# Refining a minibinder against caffeoyl-CoA O-methyltransferase

The target was caffeoyl-CoA O-methyltransferase from Mesangiospermae, possibly a single domain of it.

Target sequence: MHYDFAFVDAEKKMCQEYYELLLQLVRVGGVIVIDNVLWHGKVVDPMVNDAKTISIRNFNKNLMEDKRVSISMVPIGDGMTICRKQ

Starting binder sequence: MKLKIKEQMEEQFKNLIKKEPETVTESFDPKTGNEYLKFEVSDENFKFIFEVFVKKLKGKKAKVTINIYIKRDGKESEIKIIKETPYELLN

Predicted starting complex, target first:
Amino acid sequence: MHYDFAFVDAEKKMCQEYYELLLQLVRVGGVIVIDNVLWHGKVVDPMVNDAKTISIRNFNKNLMEDKRVSISMVPIGDGMTICRKQ
Amino acid sequence: MKLKIKEQMEEQFKNLIKKEPETVTESFDPKTGNEYLKFEVSDENFKFIFEVFVKKLKGKKAKVTINIYIKRDGKESEIKIIKETPYELLN
């Protein structure tokens, strides 16, 4: 089964694992939306280092380096990243 | 003028699709302050549409709805993402 769209909440502790599974299920040219990537602004604040914030920050870093997708980060609300599978 | 959000969303479209949009639609309702943007590209086998609706709310906030629409191989799919943000950040 192949999807045109998938959705992941970056707040979830298994976000990276869900992303990897969904990336396999999404068609080439399909889109994964990742919500809450800025998480109340905490992700971009180096003084905030709770476990959830670190997890989202690390996920965002991995995603920025992921060559299997093109990405676009929309900084509205708690932010979202839109990924298009290459 | 709403050039800031239009420029942001156009840049995001280009980053995502790696192409300039072929069609850009923009409208603004001065009575409500509501806005609409649409960025579109297509070829023989697929169509990509990125729609942005901005609804001005009370308390200096806006509801931003982003629709991403894919048509491919005769099949149509879409996803809708809804966010709330201070209105001044969109200008």
């Amino acid at each position: 089964m192949h999807y045109d769209f998938a959705f992941v909440d970056a707040e979830k502790k298994m976000c990276q694992e869900y992303y990897e599974l969904l990336l396999q299920l999404v068609r080439v040219g399909g889109v994964i939306v990742i919500d809450n990537v800025l998480w109340h602004g905490k992700v971009v604040d180096p003084m905030v280092n709770d476990a959830k914030t670190i997890s989202i920050r690390n996920f965002n870093k991995n995603l920025m380096e992921d060559k299997r997708v093109s990405i676009s980060m929309v900084p509205i609300g708690d932010g979202m990243t839109i990924c298009r599978k290459q | 003028m709403k050039l800031k959000i239009k420029e942001q969303m156009e840049e995001q479209f280009k980053n995502l699709i790696k192409k300039e949009p072929e069609t850009v639609t923009e409208s603004f309702d001065p009575k409500t302050g509501n806005e609409y943007l649409k960025f579109e590209v297509s070829d023989e086998n697929f169509k990509f549409i990125f729609e942005v609706f901005v609804k001005k709310l009370k308390g200096k906030k806006a509801k931003v709805t982003i629709n991403i629409y894919i048509k491919r191989d005769g099949k149509e799919s879409e996803i809708k993402i809804i966010k709330e943000t201070p209105y001044e950040l969109l200008n």

All structures and binding outcomes here were predicted from modeled interfaces, and none was measured.

## 1. S77T/K83L

The first candidate changed two residues on the binder's fifth strand. S77 hydrogen-bonded to target D4 and rested on target F5. K83 made a salt bridge with target D35, lay against target I76 and hydrogen-bonded to the backbone of target G79.

The pair was predicted to weaken binding greatly, so the starting design remained the current lead. The model found no reliable placement for the candidate. Leucine cannot make lysine's polar bonds, a plausible cause, although threonine's extra methyl group may also have mattered.

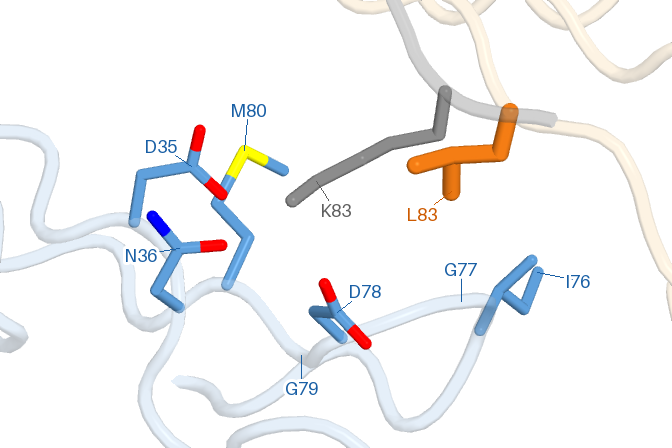
K83L near target D35, I76 and G79, with the old side chain gray, the new one orange and target residues blue. Here and below, any dashes link polar atoms that lie close in one sampled model; the text counts only contacts that most of the models share.

## 2. I17L/E78K

Binder I17, on the first helix, only grazed target R84, while binder E78, on the fifth strand, made marginal contact with target F5.

The calculation favored this candidate, and both replacements were carried forward. L17 settled against target R84, whereas K78 still just brushed target F5. Leucine branches farther from the backbone than isoleucine and generally suits helices better, which may have helped, but its effect was not separated from the charge reversal.

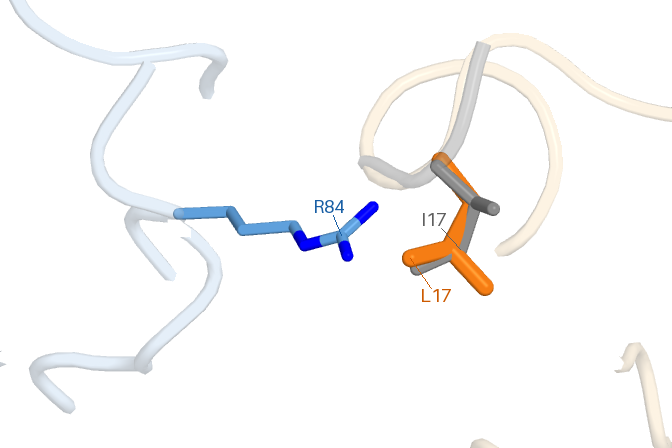
I17L beside target R84.

## 3. K83Q

Glutamine, polar but uncharged, replaced the binder lysine that bonded to target D35 and G79 and leaned on target I76.

By the model, the result was much less likely to bind than the current lead. Q83 touched target I76 and G77, but the salt bridge and backbone hydrogen bond were gone. This single replacement suggested that polarity was not enough: the site probably needed lysine's reach and positive charge to engage the aspartate.

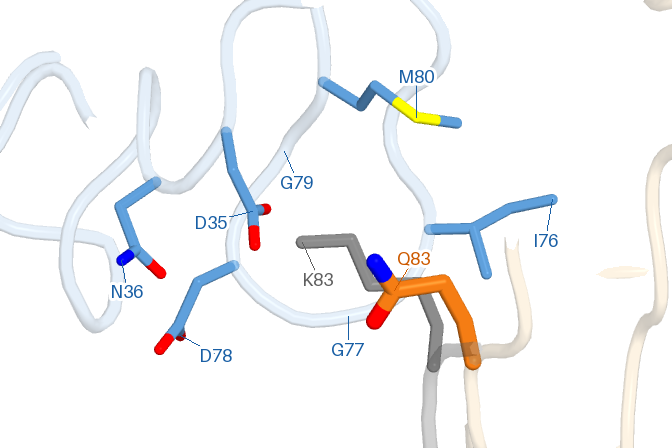
K83Q among target D35, I76, G77 and G79.

## 4. K18I/I79L

Binder K18 sat in a loop and hardly reached target S70. Binder I79, on the fifth strand, covered a hydrophobic patch formed by target F5, F7 and V33.

The calculation strongly disfavored the combination. I18 had no lasting target contact, L79 kept target F5 and V33 but lost F7, and binder F48 came away from target V31. The patch may have preferred isoleucine's shape over an equally large leucine, though the loop replacement could have shared the blame.

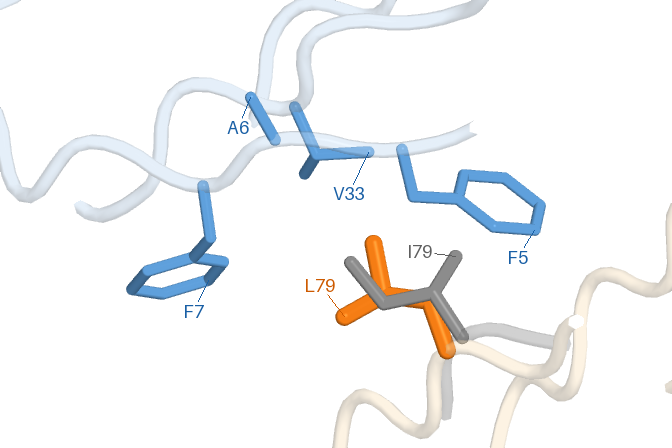
I79L with target F5, F7 and V33.

## 5. L16D/R72E

On the first helix, binder L16 nestled against target S72, I82, C83 and R84 and made a backbone hydrogen bond to target S70. On the fourth strand, binder R72 formed a salt bridge with target D4 while lying against the similarly charged target R27.

Introducing the two acids was predicted to weaken binding severely, and no dependable complex emerged. Burying aspartate where leucine had been would be costly, and glutamate could repel target D4, so either replacement might have contributed.

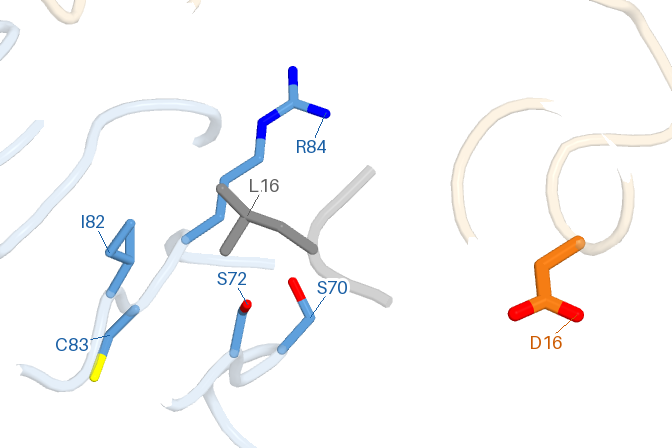
L16D overlaid on the earlier design's pose, near target S70, S72, I82 and R84.

## 6. R72K

This replacement kept the positive charge of binder R72, which paired with target D4 and rested on target R27.

Lysine was disfavored by the calculation. K72 lost both the salt bridge and the packing, yet stayed near the positive charge of target R27. Arginine's broad, flat guanidinium group probably let it reach the acid while lying against another arginine, a geometry that lysine's compact tip did not reproduce.

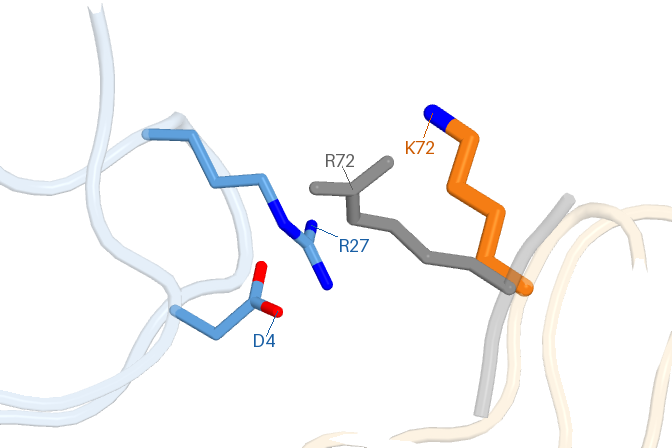
R72K with target D4 and R27.

## 7. R72E

Here binder R72 alone became glutamate, reversing the charge next to its target partners, the acidic D4 and the basic R27.

The model rated this candidate less likely to bind. E72 did form a salt bridge with target R27, but gave up the one with target D4, apparently a poor trade. The penalty was smaller than for L16D/R72E, which implied that L16D had done harm of its own.

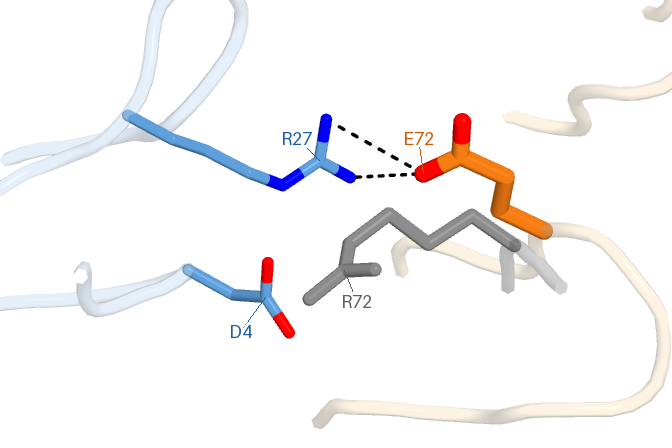
R72E with target D4 and R27.

## 8. L90N

Binder L90, in the loop at the end of the chain, lay against target I76. It was replaced by the polar asparagine.

Weaker binding was predicted, and the current lead stood. N90 held no consistent contact with the target. An amide gains little from an isoleucine surface, so the likely cost was the loss of hydrophobic cover over target I76.

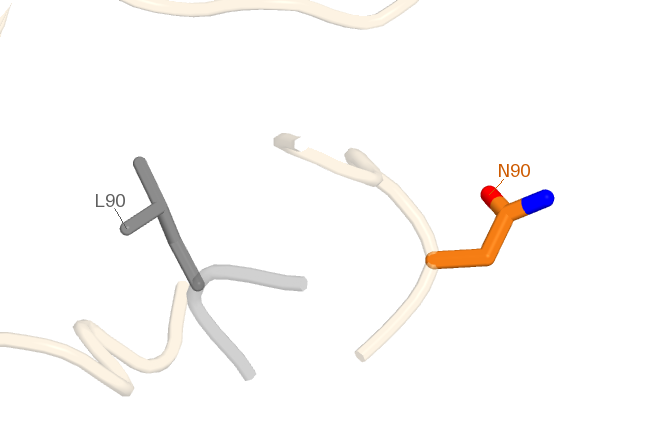
L90N, with the old binder superimposed on the new pose.

## 9. I68N/I79V

Two binder isoleucines on neighboring strands changed together. I68 touched target F5 and I82, and I79 touched target F5, F7 and V33.

This candidate was far less likely to bind, by the model, which could not settle on a bound arrangement. Asparagine put a polar group into a hydrophobic region, while valine shortened a side chain by one carbon. Both could have loosened the packing against the target's strands, and their shares were not resolved.

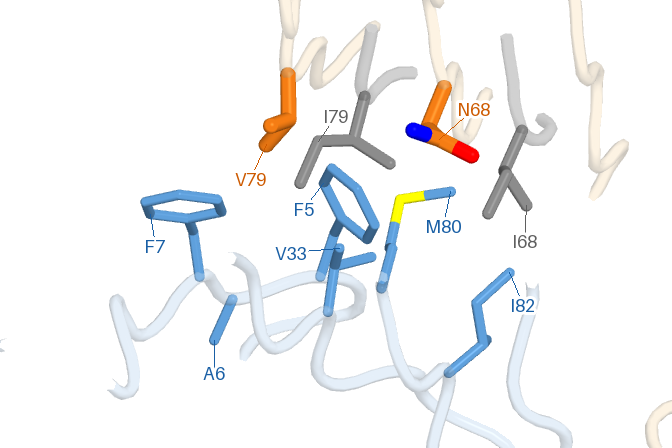
I68N/I79V near target F5, F7, V33, M80 and I82.

## 10. L16K/Y69K

Lysines replaced binder L16, seated against target S72, I82, C83 and R84, and binder Y69, a fourth-strand residue that only skimmed target F5.

The pair was heavily disfavored by the calculation, and its position on the target was uncertain. Together with L16D, this suggested that position 16 tolerated neither charge. Neither replacement was tested alone, however, and losing the tyrosine might have disturbed the binder's own sheet.

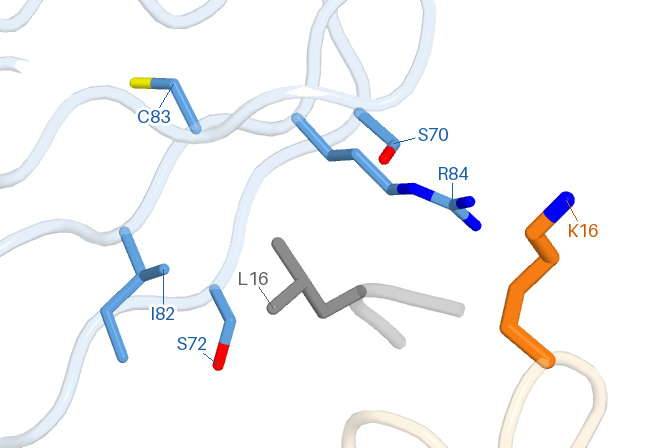
L16K overlaid on the earlier design's pose, beside target S72, I82, C83 and R84.

## 11. Q12L

Binder Q12, on the first helix, made hydrogen bonds to target S72 and to the backbone of target M73. Leucine offered similar bulk without the amide.

The replacement was predicted to weaken binding. L12 fitted against target S72, V74 and I82, but the hydrogen bonds disappeared, and binder I68 lost touch with target I82. The added nonpolar contact apparently did not repay those losses.

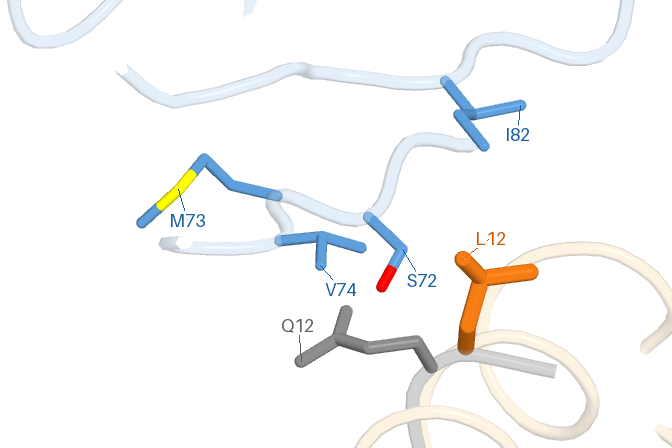
Q12L with target S72, M73, V74 and I82.

## 12. N15Y/T85R

Binder N15, on the first helix, lay at the fringe of target S70, I71 and S72. Binder T85, on the fifth strand, rested on target I76.

The calculation strongly disfavored these two larger side chains and gave no trustworthy complex. Arginine may have been too long and too charged for the space by target I76, or tyrosine may have crowded the helix against the target. There were no reliable contacts to distinguish these explanations.

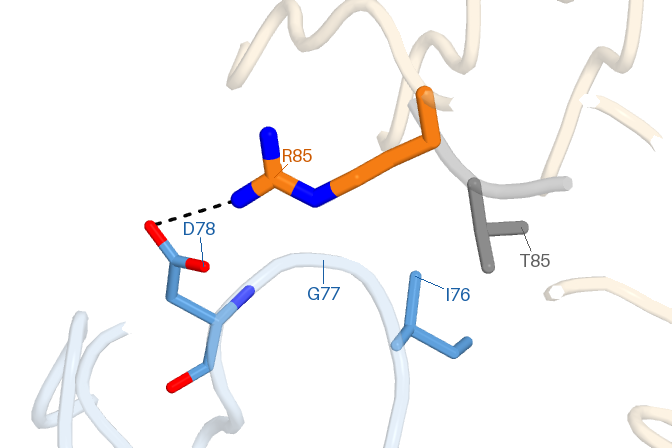
T85R beside target I76, G77 and D78.

## 13. I66Y/R72W

Aromatic residues replaced two positions on the binder's fourth strand: I66, which touched target M80, and R72, which engaged target D4 and R27.

Binding was predicted to weaken sharply, and the binder could not be placed with confidence. Tryptophan cannot form the salt bridge to target D4 that lysine and glutamate had also lost. Tyrosine may additionally have overfilled the space by target M80.

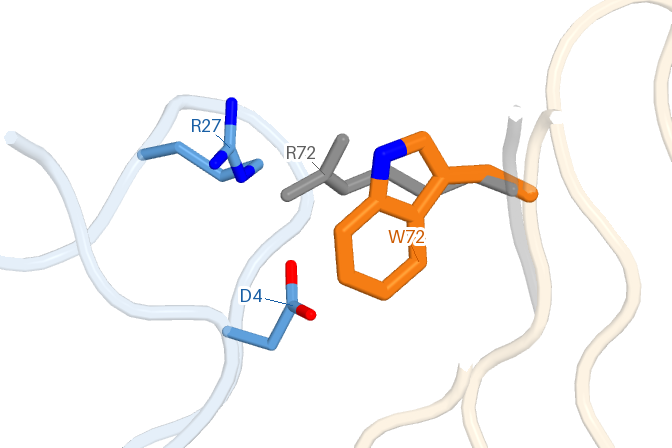
R72W overlaid on the earlier design's pose, near target D4 and R27.

## 14. K83Y

Tyrosine took the place of binder K83, the residue linking target D35, I76 and the G79 backbone.

By the model, binding became much less likely, with no convincing bound structure. Tyrosine can donate a hydrogen bond, but it is neutral and its ring is rigid. Leucine, glutamine and tyrosine had all removed the positive charge facing target D35, the simplest shared explanation for their results.

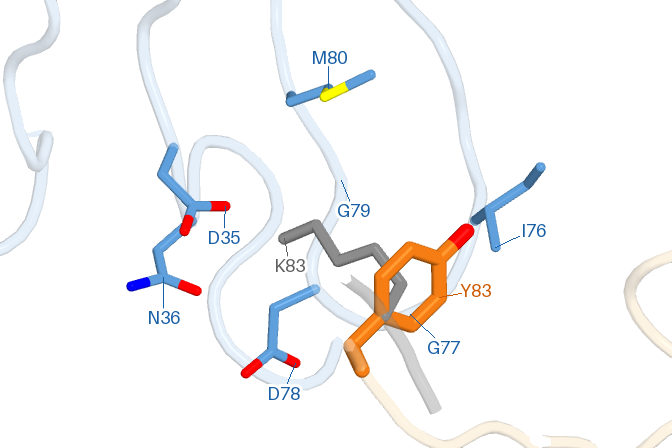
K83Y overlaid on the earlier design's pose, among target D35, I76 and G79.

## 15. S77K/L90H

In the current lead, binder S77 hydrogen-bonded to target D4 and fitted against target D4 and F5, while binder L90 covered target I76.

These replacements were predicted to weaken binding substantially. Neither new residue kept a stable hold on the target. Binder I68 also left target F5 and I82, although binder F46 gained contact with target D4 and G30. Lysine did not pair with the nearby aspartate, suggesting that opposite charges were of little use without suitable geometry, and L90H probably added to the cost.

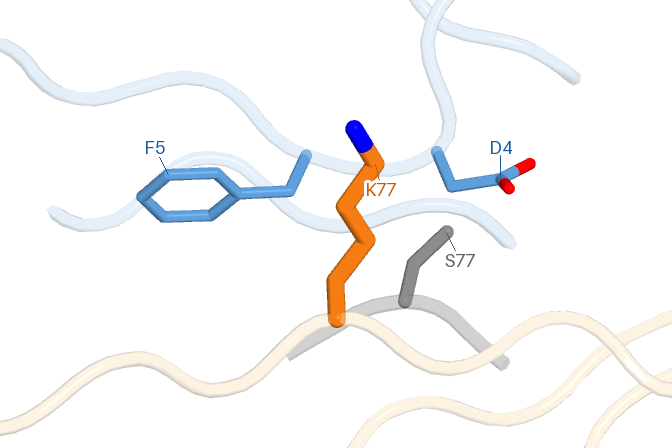
S77K beside target D4 and F5.

## 16. Q12L/S77K

This candidate replaced two hydrogen-bonding binder residues: Q12, partnered with target S72 and M73, and S77, partnered with target D4.

It was disfavored by the calculation. L12 touched target S72 and I82, and K77 touched only target F5. Binder N15 gained a hydrogen bond to target S72, but binder L16 lost its backbone bond to target S70 and some packing. The outcome resembled Q12L alone, so S77K by itself might not have explained the previous candidate's larger penalty.

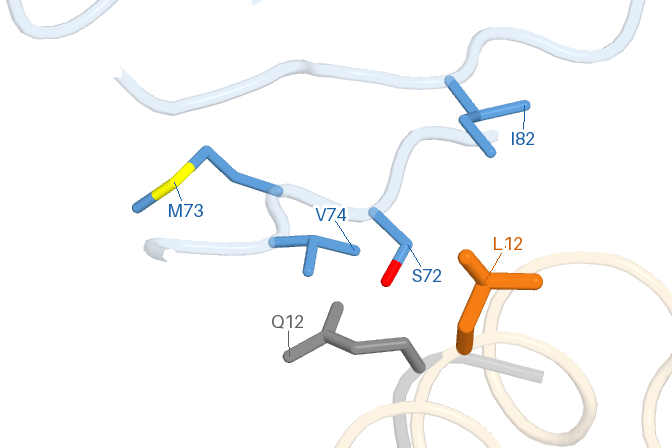
Q12L near target S72, M73, V74 and I82.

## 17. Q12H

Histidine replaced binder Q12, the helix residue hydrogen-bonded to target S72 and the M73 backbone.

The replacement was predicted to strengthen binding and joined I17L/E78K in the current lead. H12 kept one hydrogen bond to target S72 and lay against target S72 and V74, although the bond to M73 was lost. Binder N15 also bonded to target S72, while binder L16 left target R84. Histidine's ring probably combined packing with a polar bond that leucine could not supply.

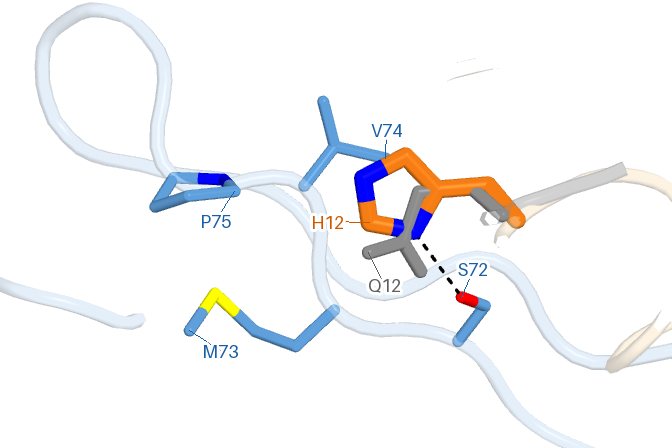
Q12H with target S72, M73, V74 and P75.

## 18. F50V

Binder F50, on the third strand, reached across to target I82. Valine kept the position hydrophobic but made it much smaller.

The model judged the candidate far less likely to bind than the current lead. V50 no longer reliably reached the target, and contacts along the binder's helix changed. Some packing was gained, but binder N15 and L16 lost their hydrogen bonds to target S72 and S70, respectively. Removing the ring may have left a gap that shifted the helix.

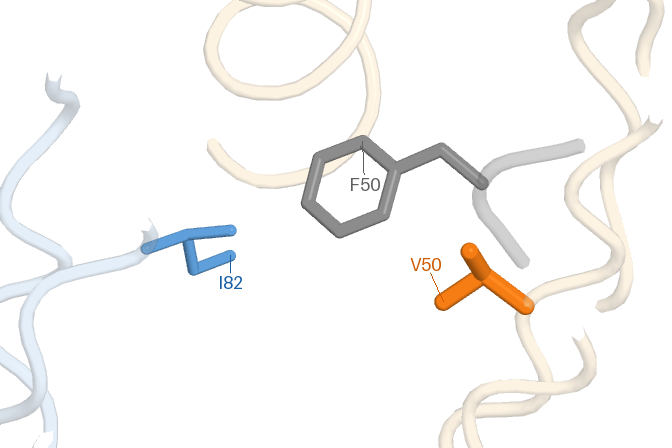
F50V beside target I82.

## 19. F46Y/F50L

Two phenylalanines on the binder's third strand were replaced: F46, which leaned on target R27, and F50, which touched target I82.

The calculation favored the pair, making it the current lead. Y46 lay against target G29 and R84, hydrogen-bonding to R84 and the G29 backbone. Binder R72 gained a bond to the backbone of target V28, and binder D73 formed a salt bridge with target R27.

L50, like V50, lacked steady target contact, so losing that contact was not necessarily decisive. Leucine may have preserved more internal packing, or tyrosine's new bonds may have outweighed a cost. Neither replacement was tested alone.

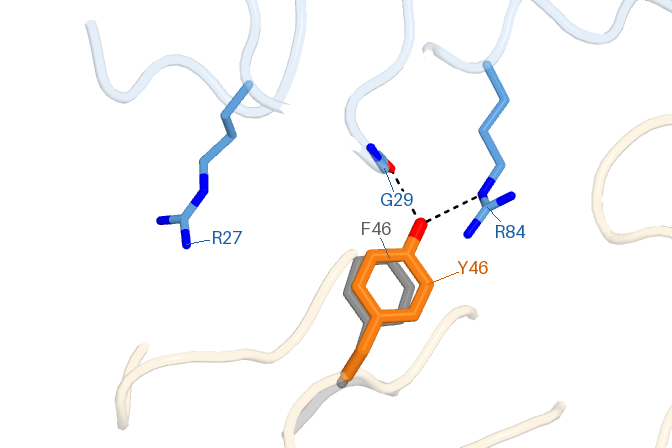
F46Y with target R27, G29 and R84.

## What the predictions favor

The best design overall was candidate 19, carrying Q12H/I17L/F46Y/F50L/E78K. It was predicted to bind much more strongly than the starting design, with a confidently modeled interface.

Final binder sequence: MKLKIKEQMEEHFKNLLKKEPETVTESFDPKTGNEYLKFEVSDENYKFILEVFVKKLKGKKAKVTINIYIKRDGKESKIKIIKETPYELLN

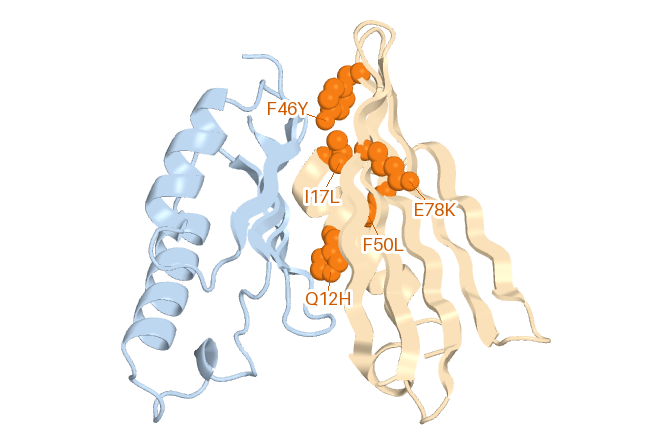
The whole final complex, with the target pale blue, the binder pale orange and side chains that differ from the start as orange spheres.

The predictions favored a binder that covered the target's hydrophobic surface with closely fitted, mostly nonpolar side chains. Binder F48, I66, I68, I70, I79 and I81 lay over target F5, F7, V31, V33, M80 and I82, while binder V64, T85 and L90 gathered around target I76. On the binder's helix, L16 met target I82 and L17 met target R84.

Around that core, the model preferred specific polar partners: binder K83 for target D35, binder R72 and the small S77 for target D4, and binder H12 and N15 for target S72. Binder Y46, favored together with L50, added hydrogen bonds to target G29 and R84.

In the binder, the predictions argued against neutralizing K83, exchanging R72 even for lysine, removing the hydrogen-bonding group at position 12, making L90 polar or shrinking position 50 to valine. Less certainly, because the evidence came from paired replacements, they also disfavored charge at position 16, smaller or reshaped side chains at 68 and 79, and extra bulk at 66 and 85.